The target is the chloroplastic 20 kDa chaperonin from Dikarya, possibly a single domain of it.

Target sequence: MSTAIKSAKAIQPLLNRILIQRSKAETKTASGLFLPSSQAEKKLNEGTVLAVGPGGLDDSGKVHKIGLTVGQRVLLPAFGGTPINVGEEEFTLFKESEILAVINE

Starting nanobody, numbered sequentially along the chain: QVQLQESGGGLVQAGGSLRLSCAVSGSFFDIYLQDWYRQAPGKQRELVASLDSQGTINYADSVKGRFTITRDNAKNTVYLQMNSLKPEDTAVYYCHALILPLGRGGPVRRYWGQGTQVTVSS

All structures and changes in binding described here are computed predictions, not measurements.

Per the model, binding after Ile31Asp+Tyr32Trp+Ser53Glu+Gln54Tyr falls far below that of the starting nanobody, which remains the working design. Originally, CDR1 Tyr32 rests against the target's Ala8, Lys9 and Leu50, while Ile31 only grazes Lys9. In CDR2, Ser53 also meets Lys9, and Gln54 lies on target Ala51 and Val52, hydrogen bonding to the latter's backbone. The variant cannot be placed reliably, so no single substitution can be blamed.

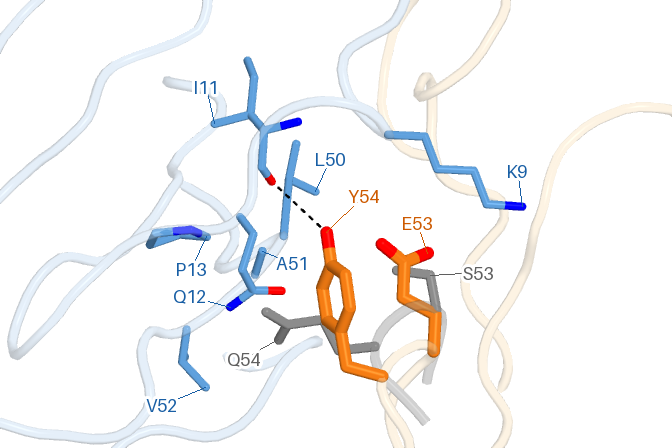
Gln54Tyr and Ser53Glu near target Lys9, Ala51 and Val52, with old side chains gray, new ones orange and target residues blue. In every panel, a dashed line is a polar contact in that particular model; a bond that most other predictions lack is treated as absent in the text.

Swapped into the working design, Leu98Tyr+Val108Asn in CDR3 is predicted to impair binding. Leu98 touches target Thr48, and tyrosine extends that contact to Leu50 and adds a hydrogen bond to Gln21. Asn108, however, loses the valine's backbone bond to Gln21 and its packing against Thr48 and Leu50. The binder's Gly105 also lets go of target Glu89. New contacts elsewhere, including a salt bridge from binder Arg109 to Glu89, apparently cannot compensate for putting a polar amide on a largely nonpolar patch.

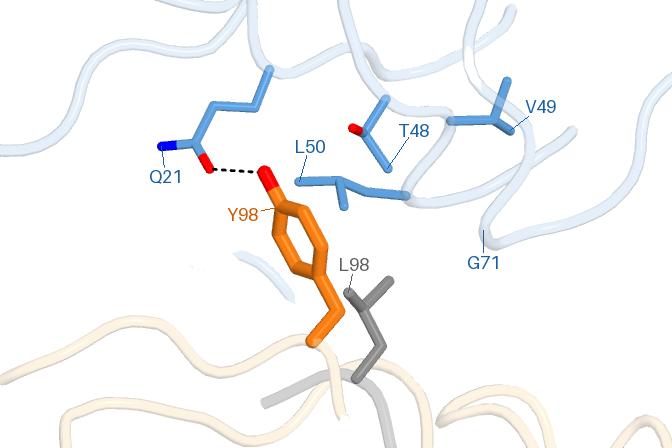
Leu98Tyr beside target Gln21, Thr48 and Leu50.

If Asp30Trp+Tyr32Leu+Ser53Glu+Val108Lys is engineered into the binder, the target is expected to find it a much looser partner. CDR1 Asp30 normally hydrogen bonds to target Ser7 and leans on Lys9. This variant removes that carboxylate and the Tyr32 ring, and puts a charge where Val108 meets target Leu50. Any of these could hurt, and no dependable pose emerges to separate them.

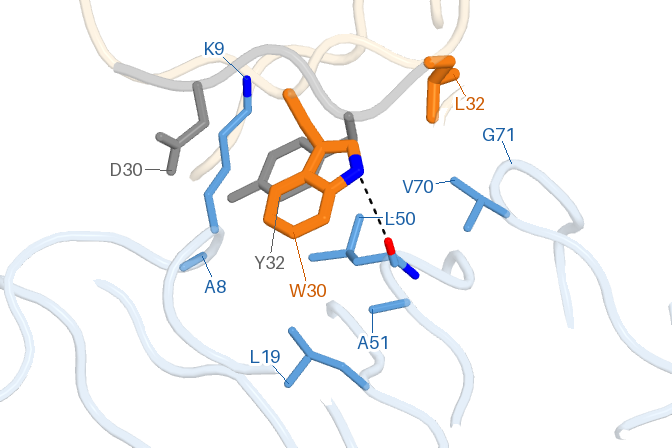
Asp30Trp and Tyr32Leu near target Ala8, Lys9 and Leu50.

For Asp30Tyr+Tyr32Gln+Leu33Asp+Gly105Asp, computed binding is far lower. The binder's Leu33 ordinarily packs against target Val70, and its Gly105 makes a backbone hydrogen bond to target Glu89. The new geometry is uncertain, but aspartate looks poorly suited to both places, facing a hydrophobic side chain at one and a like charge at the other.

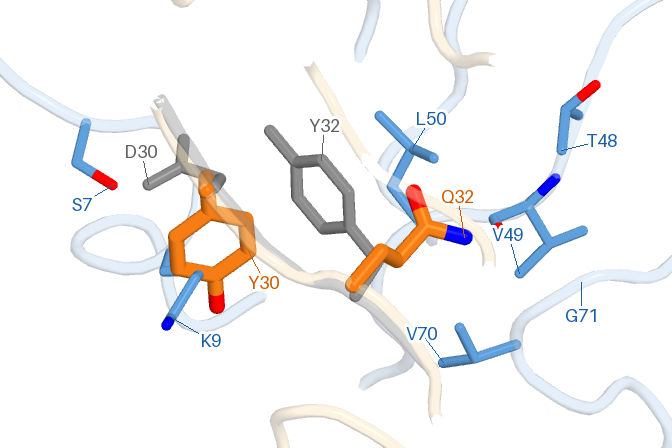
Tyr32Gln and Asp30Tyr, overlaid on the earlier design's pose, near target Ser7, Lys9 and Leu50.

With Ser53Thr+Gln54Pro, the predicted outcome is a large loss of affinity. Both CDR2 residues had touched the target, Ser53 at Lys9 and Gln54 at Ala51 and Val52. Proline has no hydrogen bond donor and restricts the backbone, which might distort the loop, though the model offers no trustworthy pose to check.

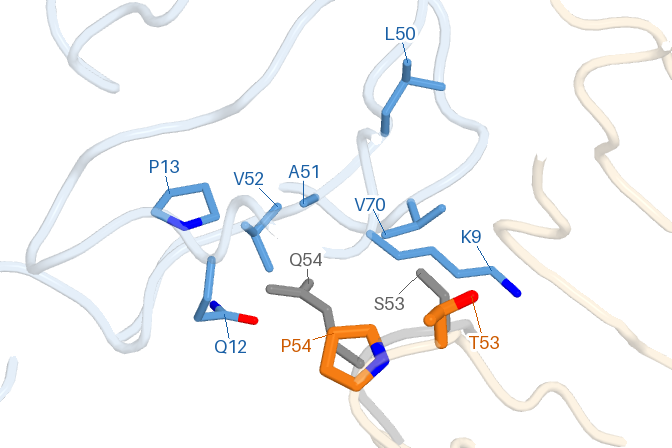
Gln54Pro and Ser53Thr near target Lys9, Ala51 and Val52.

Asp30Gly+Tyr32Gln+Gly103Met+Arg104Lys versus the working design comes out much weaker in the model. In CDR3, Gly103 only skims target Glu89 and Arg104 lies against Glu88. The CDR1 substitutions remove more extensive contacts, around target Ser7, Lys9 and Leu50, making them the likelier cause. With the pose unresolved, that remains an inference.

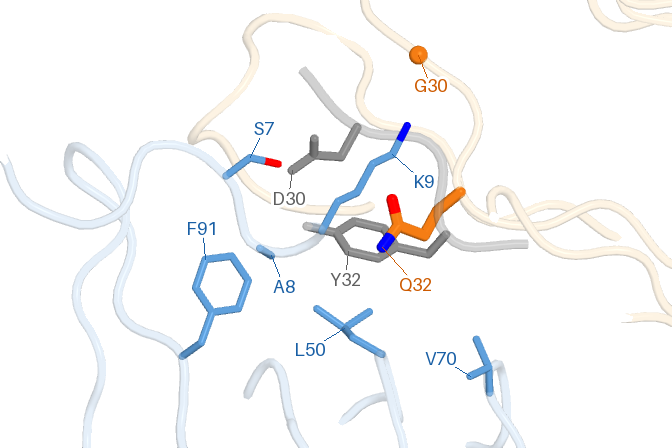
Tyr32Gln and Asp30Gly near target Ser7, Lys9 and Leu50.

After Leu98Met+Gly103Thr+Gly105Ser+Val108Glu, modelled binding moves downward. Two flexible CDR3 glycines near target Glu89 are replaced, along with both residues that cover target Thr48. A glutamate would be costly to bury where Val108 sat, but there is no convincing complex to confirm this.

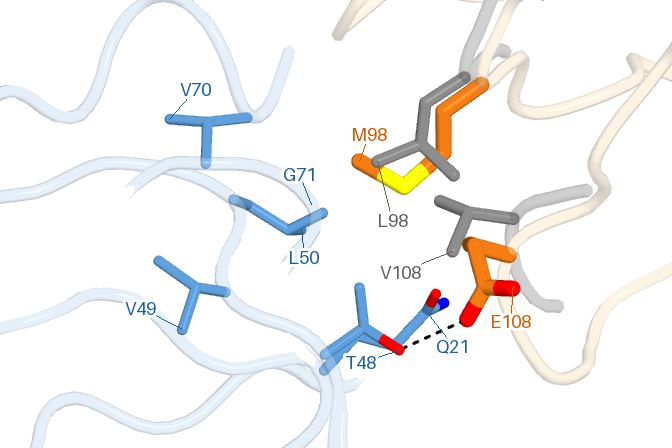
Leu98Met and Val108Glu near target Gln21, Thr48 and Leu50.

Introducing Arg104His+Arg110Ser does not appreciably alter predicted binding, and the working design is kept. His104 only brushes target Glu88 and Glu89, where the arginine had packed against Glu88. Ser110 gives up the hydrogen bond to the backbone of target Gly71. Neither CDR3 arginine therefore seems essential.

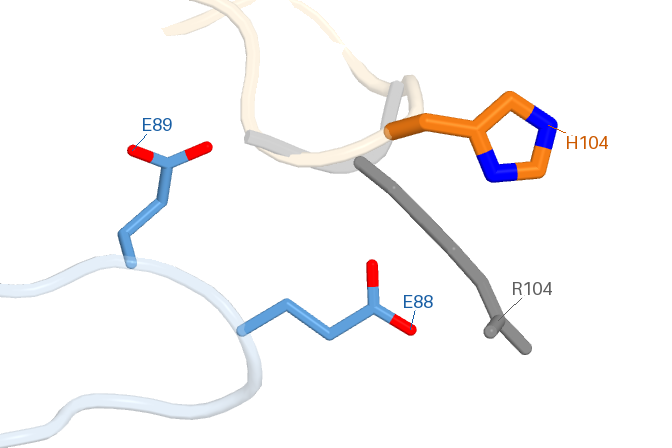
Arg104His beside target Glu88 and Glu89.

Given Gln54Trp+Gly103Asp, the nanobody is expected to be an essentially unchanged partner, so neither substitution is adopted. Trp54 trades the bond to target Val52 for packing on Lys9 and Ala51, while Asp103 finds no lasting contact. The pose shifts: binder Asp30 swaps its bond to Ser7 for a salt bridge with Lys9, Ile31 bonds to Lys9, and Pro107 meets Glu89. Meanwhile, binder Tyr32 leaves Leu50 and Gly105 releases Glu89. Gains and losses appear to cancel.

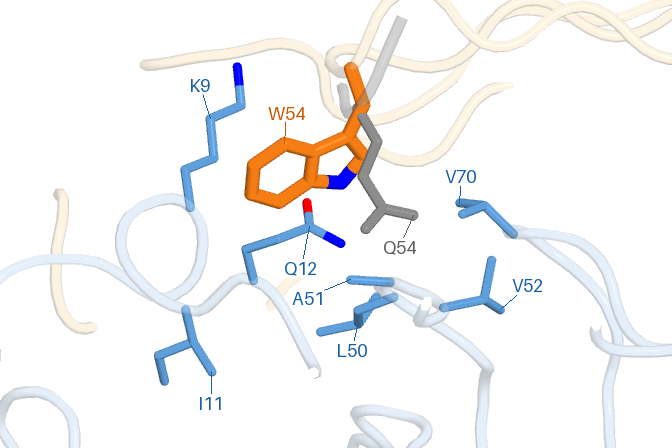
Gln54Trp near target Lys9, Ala51 and Val52.

For Ser53Asp+Gly105Lys, predicted binding is lower. On paper the charges match, with aspartate near target Lys9 and lysine near target Glu89. Yet the model settles on no clear pose, and the old contacts do not explain why. A nearby opposite charge does not guarantee a useful salt bridge.

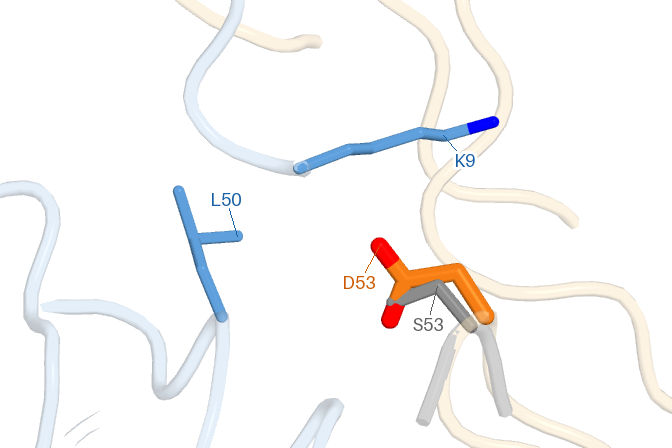
Ser53Asp near target Lys9 and Leu50.

Leu98Ile+Leu100Glu+Gly105Gln+Arg110Phe brings a large predicted loss of affinity. These CDR3 substitutions affect contacts with target Thr48, Glu89 and Gly71 together. Leu100 lies just within reach of target Glu89 and Phe91, where an acid could be repelled, although the variant's placement is too uncertain to tell.

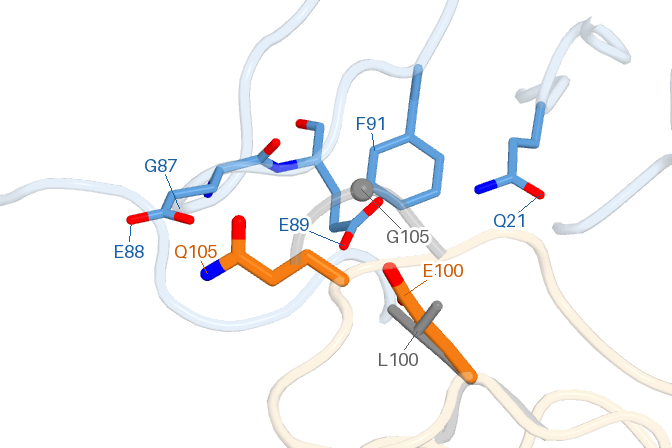
Gly105Gln and Leu100Glu, overlaid on the earlier design's pose, near target Glu89 and Phe91.

Set against the working design, Gly105Arg+Pro107Arg is computed to be stronger. Arg105 exchanges the glycine's backbone bond to target Glu89 for a salt bridge with Glu26. Pro107 had hardly reached target Gln21, whereas Arg107 packs along Lys24, despite their like charges. Arginine's long reach plausibly helps at this charged edge, though the two contributions cannot be separated. This variant becomes the working design.

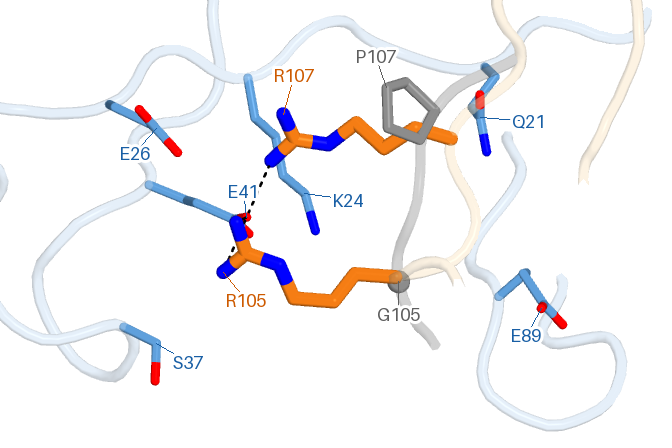
Pro107Arg and Gly105Arg near target Lys24, Glu26 and Glu89.

Per the model, Asp30Glu+Gln54Asn moves binding downward from the new working design. Glu30 keeps the aspartate's contacts with target Ser7 and Lys9. Asn54 retains a hydrogen bond that Gln54 now makes to target Gln12, but loses Ala51 and Val52. The shorter side chain is the likelier culprit, even with new backbone-mediated bonds to target Lys9 and Glu89 elsewhere.

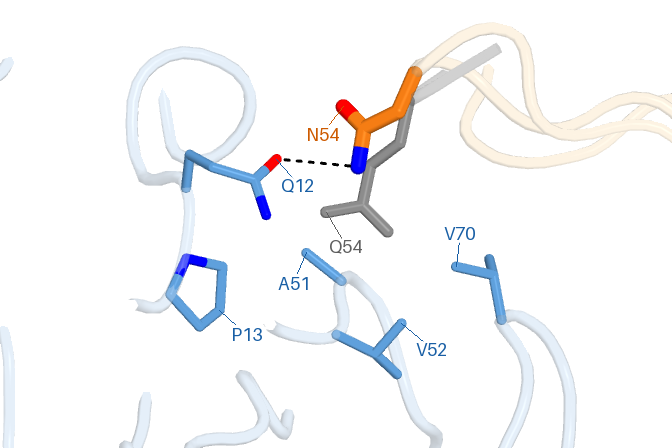
Gln54Asn near target Gln12, Ala51 and Val52.

Swapped in together, Phe29Leu+Ser53Lys+Leu98Val+Arg105Tyr is predicted to impair binding severely. CDR1 Phe29 had no persistent target contact. The other substitutions put a positive charge near target Lys9, shorten the side chain touching Thr48, and remove the charge paired with Glu26. All three are plausible liabilities, but no reliable pose distinguishes them.

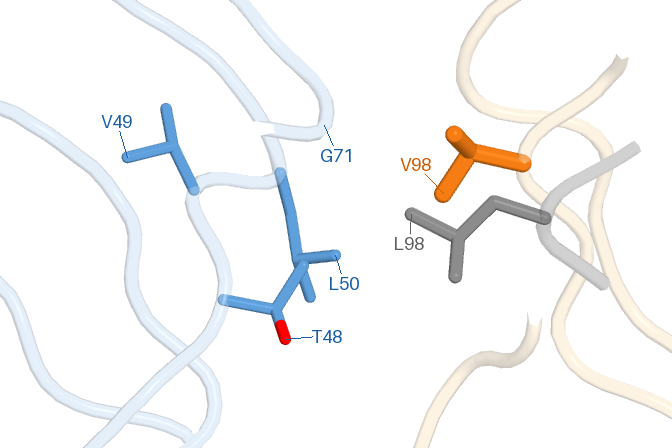
Leu98Val near target Thr48 and Leu50.

With Gln34Met+Asp52Thr+Ser53Phe+Arg104Gly, the target is expected to find the nanobody a tighter partner. Position 34 in CDR1 makes no stable target contact either way. In CDR2, Thr52 keeps the contact with target Val70 without a charge, and Phe53 covers Ala51 as well as Lys9. Gly104 forms a backbone-to-backbone hydrogen bond with target Glu88, replacing the arginine's faint contact with Glu89. Binder Gly103 pairs similarly with target Lys6, while Asp30 gains a salt bridge to Lys9 and Tyr32 bonds to its backbone. Better nonpolar packing and a more pliable CDR3 may both contribute. All four substitutions enter the working design.

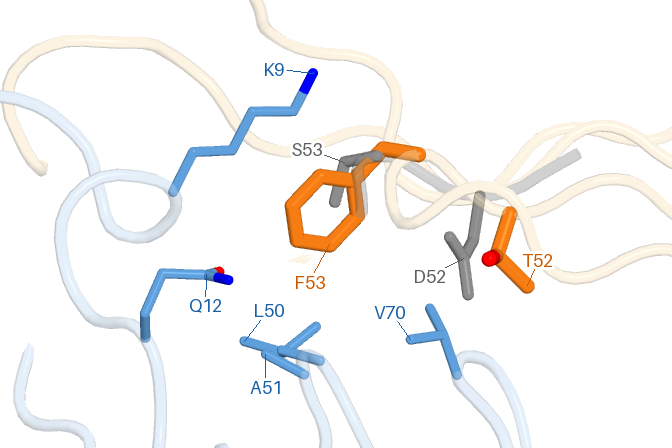
Ser53Phe and Asp52Thr near target Lys9, Ala51 and Val70.

For Leu98Val+Leu102Arg+Gly104Asp+Val108Ile, modelled binding is much lower. Val98 scarcely reaches target Thr48, and Ile108 keeps Gln21 and Leu50 but no longer covers Thr48. Asp104 loses the backbone bond to Glu88, and Arg102 drops the leucine's light touch on Lys6 and Ser7. Binder Asp30 and Tyr32 also lose their new bonds to Lys9, and Leu100 comes off Phe91. A salt bridge from binder Arg107 to Glu26 and a bond from Gly106 to Gln21 seem too little in return.

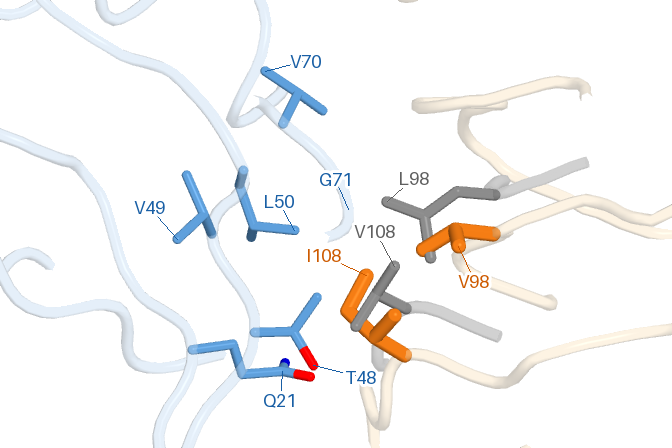
Val108Ile and Leu98Val near target Gln21, Thr48 and Leu50.

For Leu98Asn+Leu100Phe+Arg107Asn+Val108His, the prediction is a steep loss of affinity. In the working design, Arg107 lies along target Gln21 and Lys24, bonds to the Arg22 backbone and forms a salt bridge with Glu89. Asparagine lacks that reach and charge. The aliphatic side chains on target Thr48, Leu50 and Phe91 change too, and the resulting pose is too doubtful to apportion the loss.

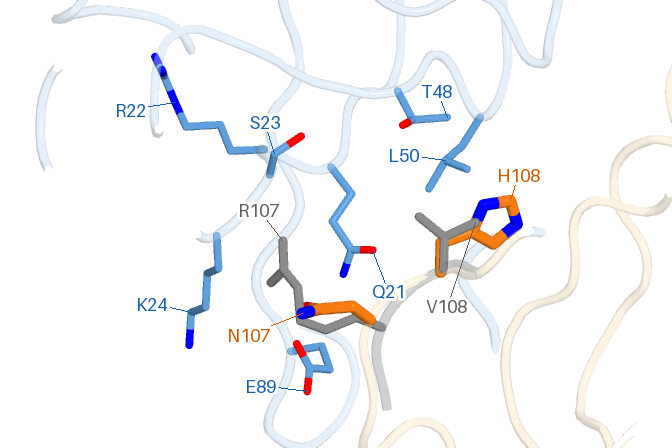
Arg107Asn and Val108His, overlaid on the earlier design's pose, near target Gln21, Lys24, Leu50 and Glu89.

The best design overall carries Gln34Met+Asp52Thr+Ser53Phe+Arg104Gly+Gly105Arg+Pro107Arg. It is predicted to bind far better than the starting nanobody, with moderate confidence in the modelled interface.

Final sequence: QVQLQESGGGLVQAGGSLRLSCAVSGSFFDIYLMDWYRQAPGKQRELVASLTFQGTINYADSVKGRFTITRDNAKNTVYLQMNSLKPEDTAVYYCHALILPLGGRGRVRRYWGQGTQVTVSS

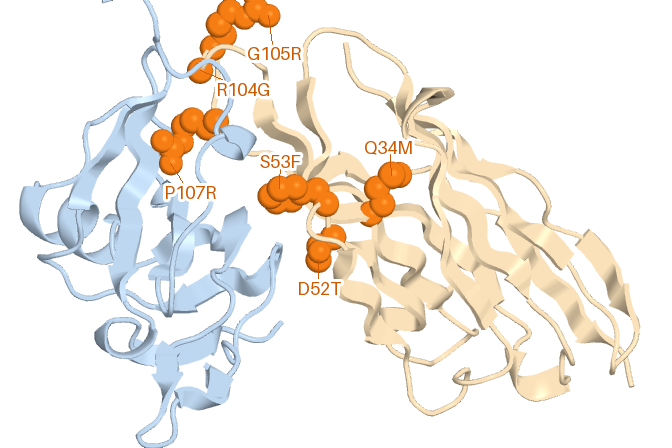
The whole final complex, with the target pale blue, the binder pale orange and side chains that differ from the start as orange spheres.

For this target, the predictions favor surrounding its Lys9 with the binder's acidic Asp30 and aromatic Tyr32 and Phe53. Its Thr48, Leu50, Val70 and Phe91 suit uncharged, mostly aliphatic partners: Leu98, Val108, Leu33, Thr52 and Leu100. Binder position 54 seems to need enough length to reach target Ala51, as glutamine and tryptophan have.

In CDR3, the models favor glycines at 103 and 104 for backbone pairing with target Lys6 and Glu88, and arginines at 105 and 107, although only Arg107 holds a clear contact in the final complex. They argue against polar or charged residues at binder position 108, a shorter side chain at 98, charges at 53 and replacing Tyr32. Because every variant combines substitutions, these single-position preferences remain inferences.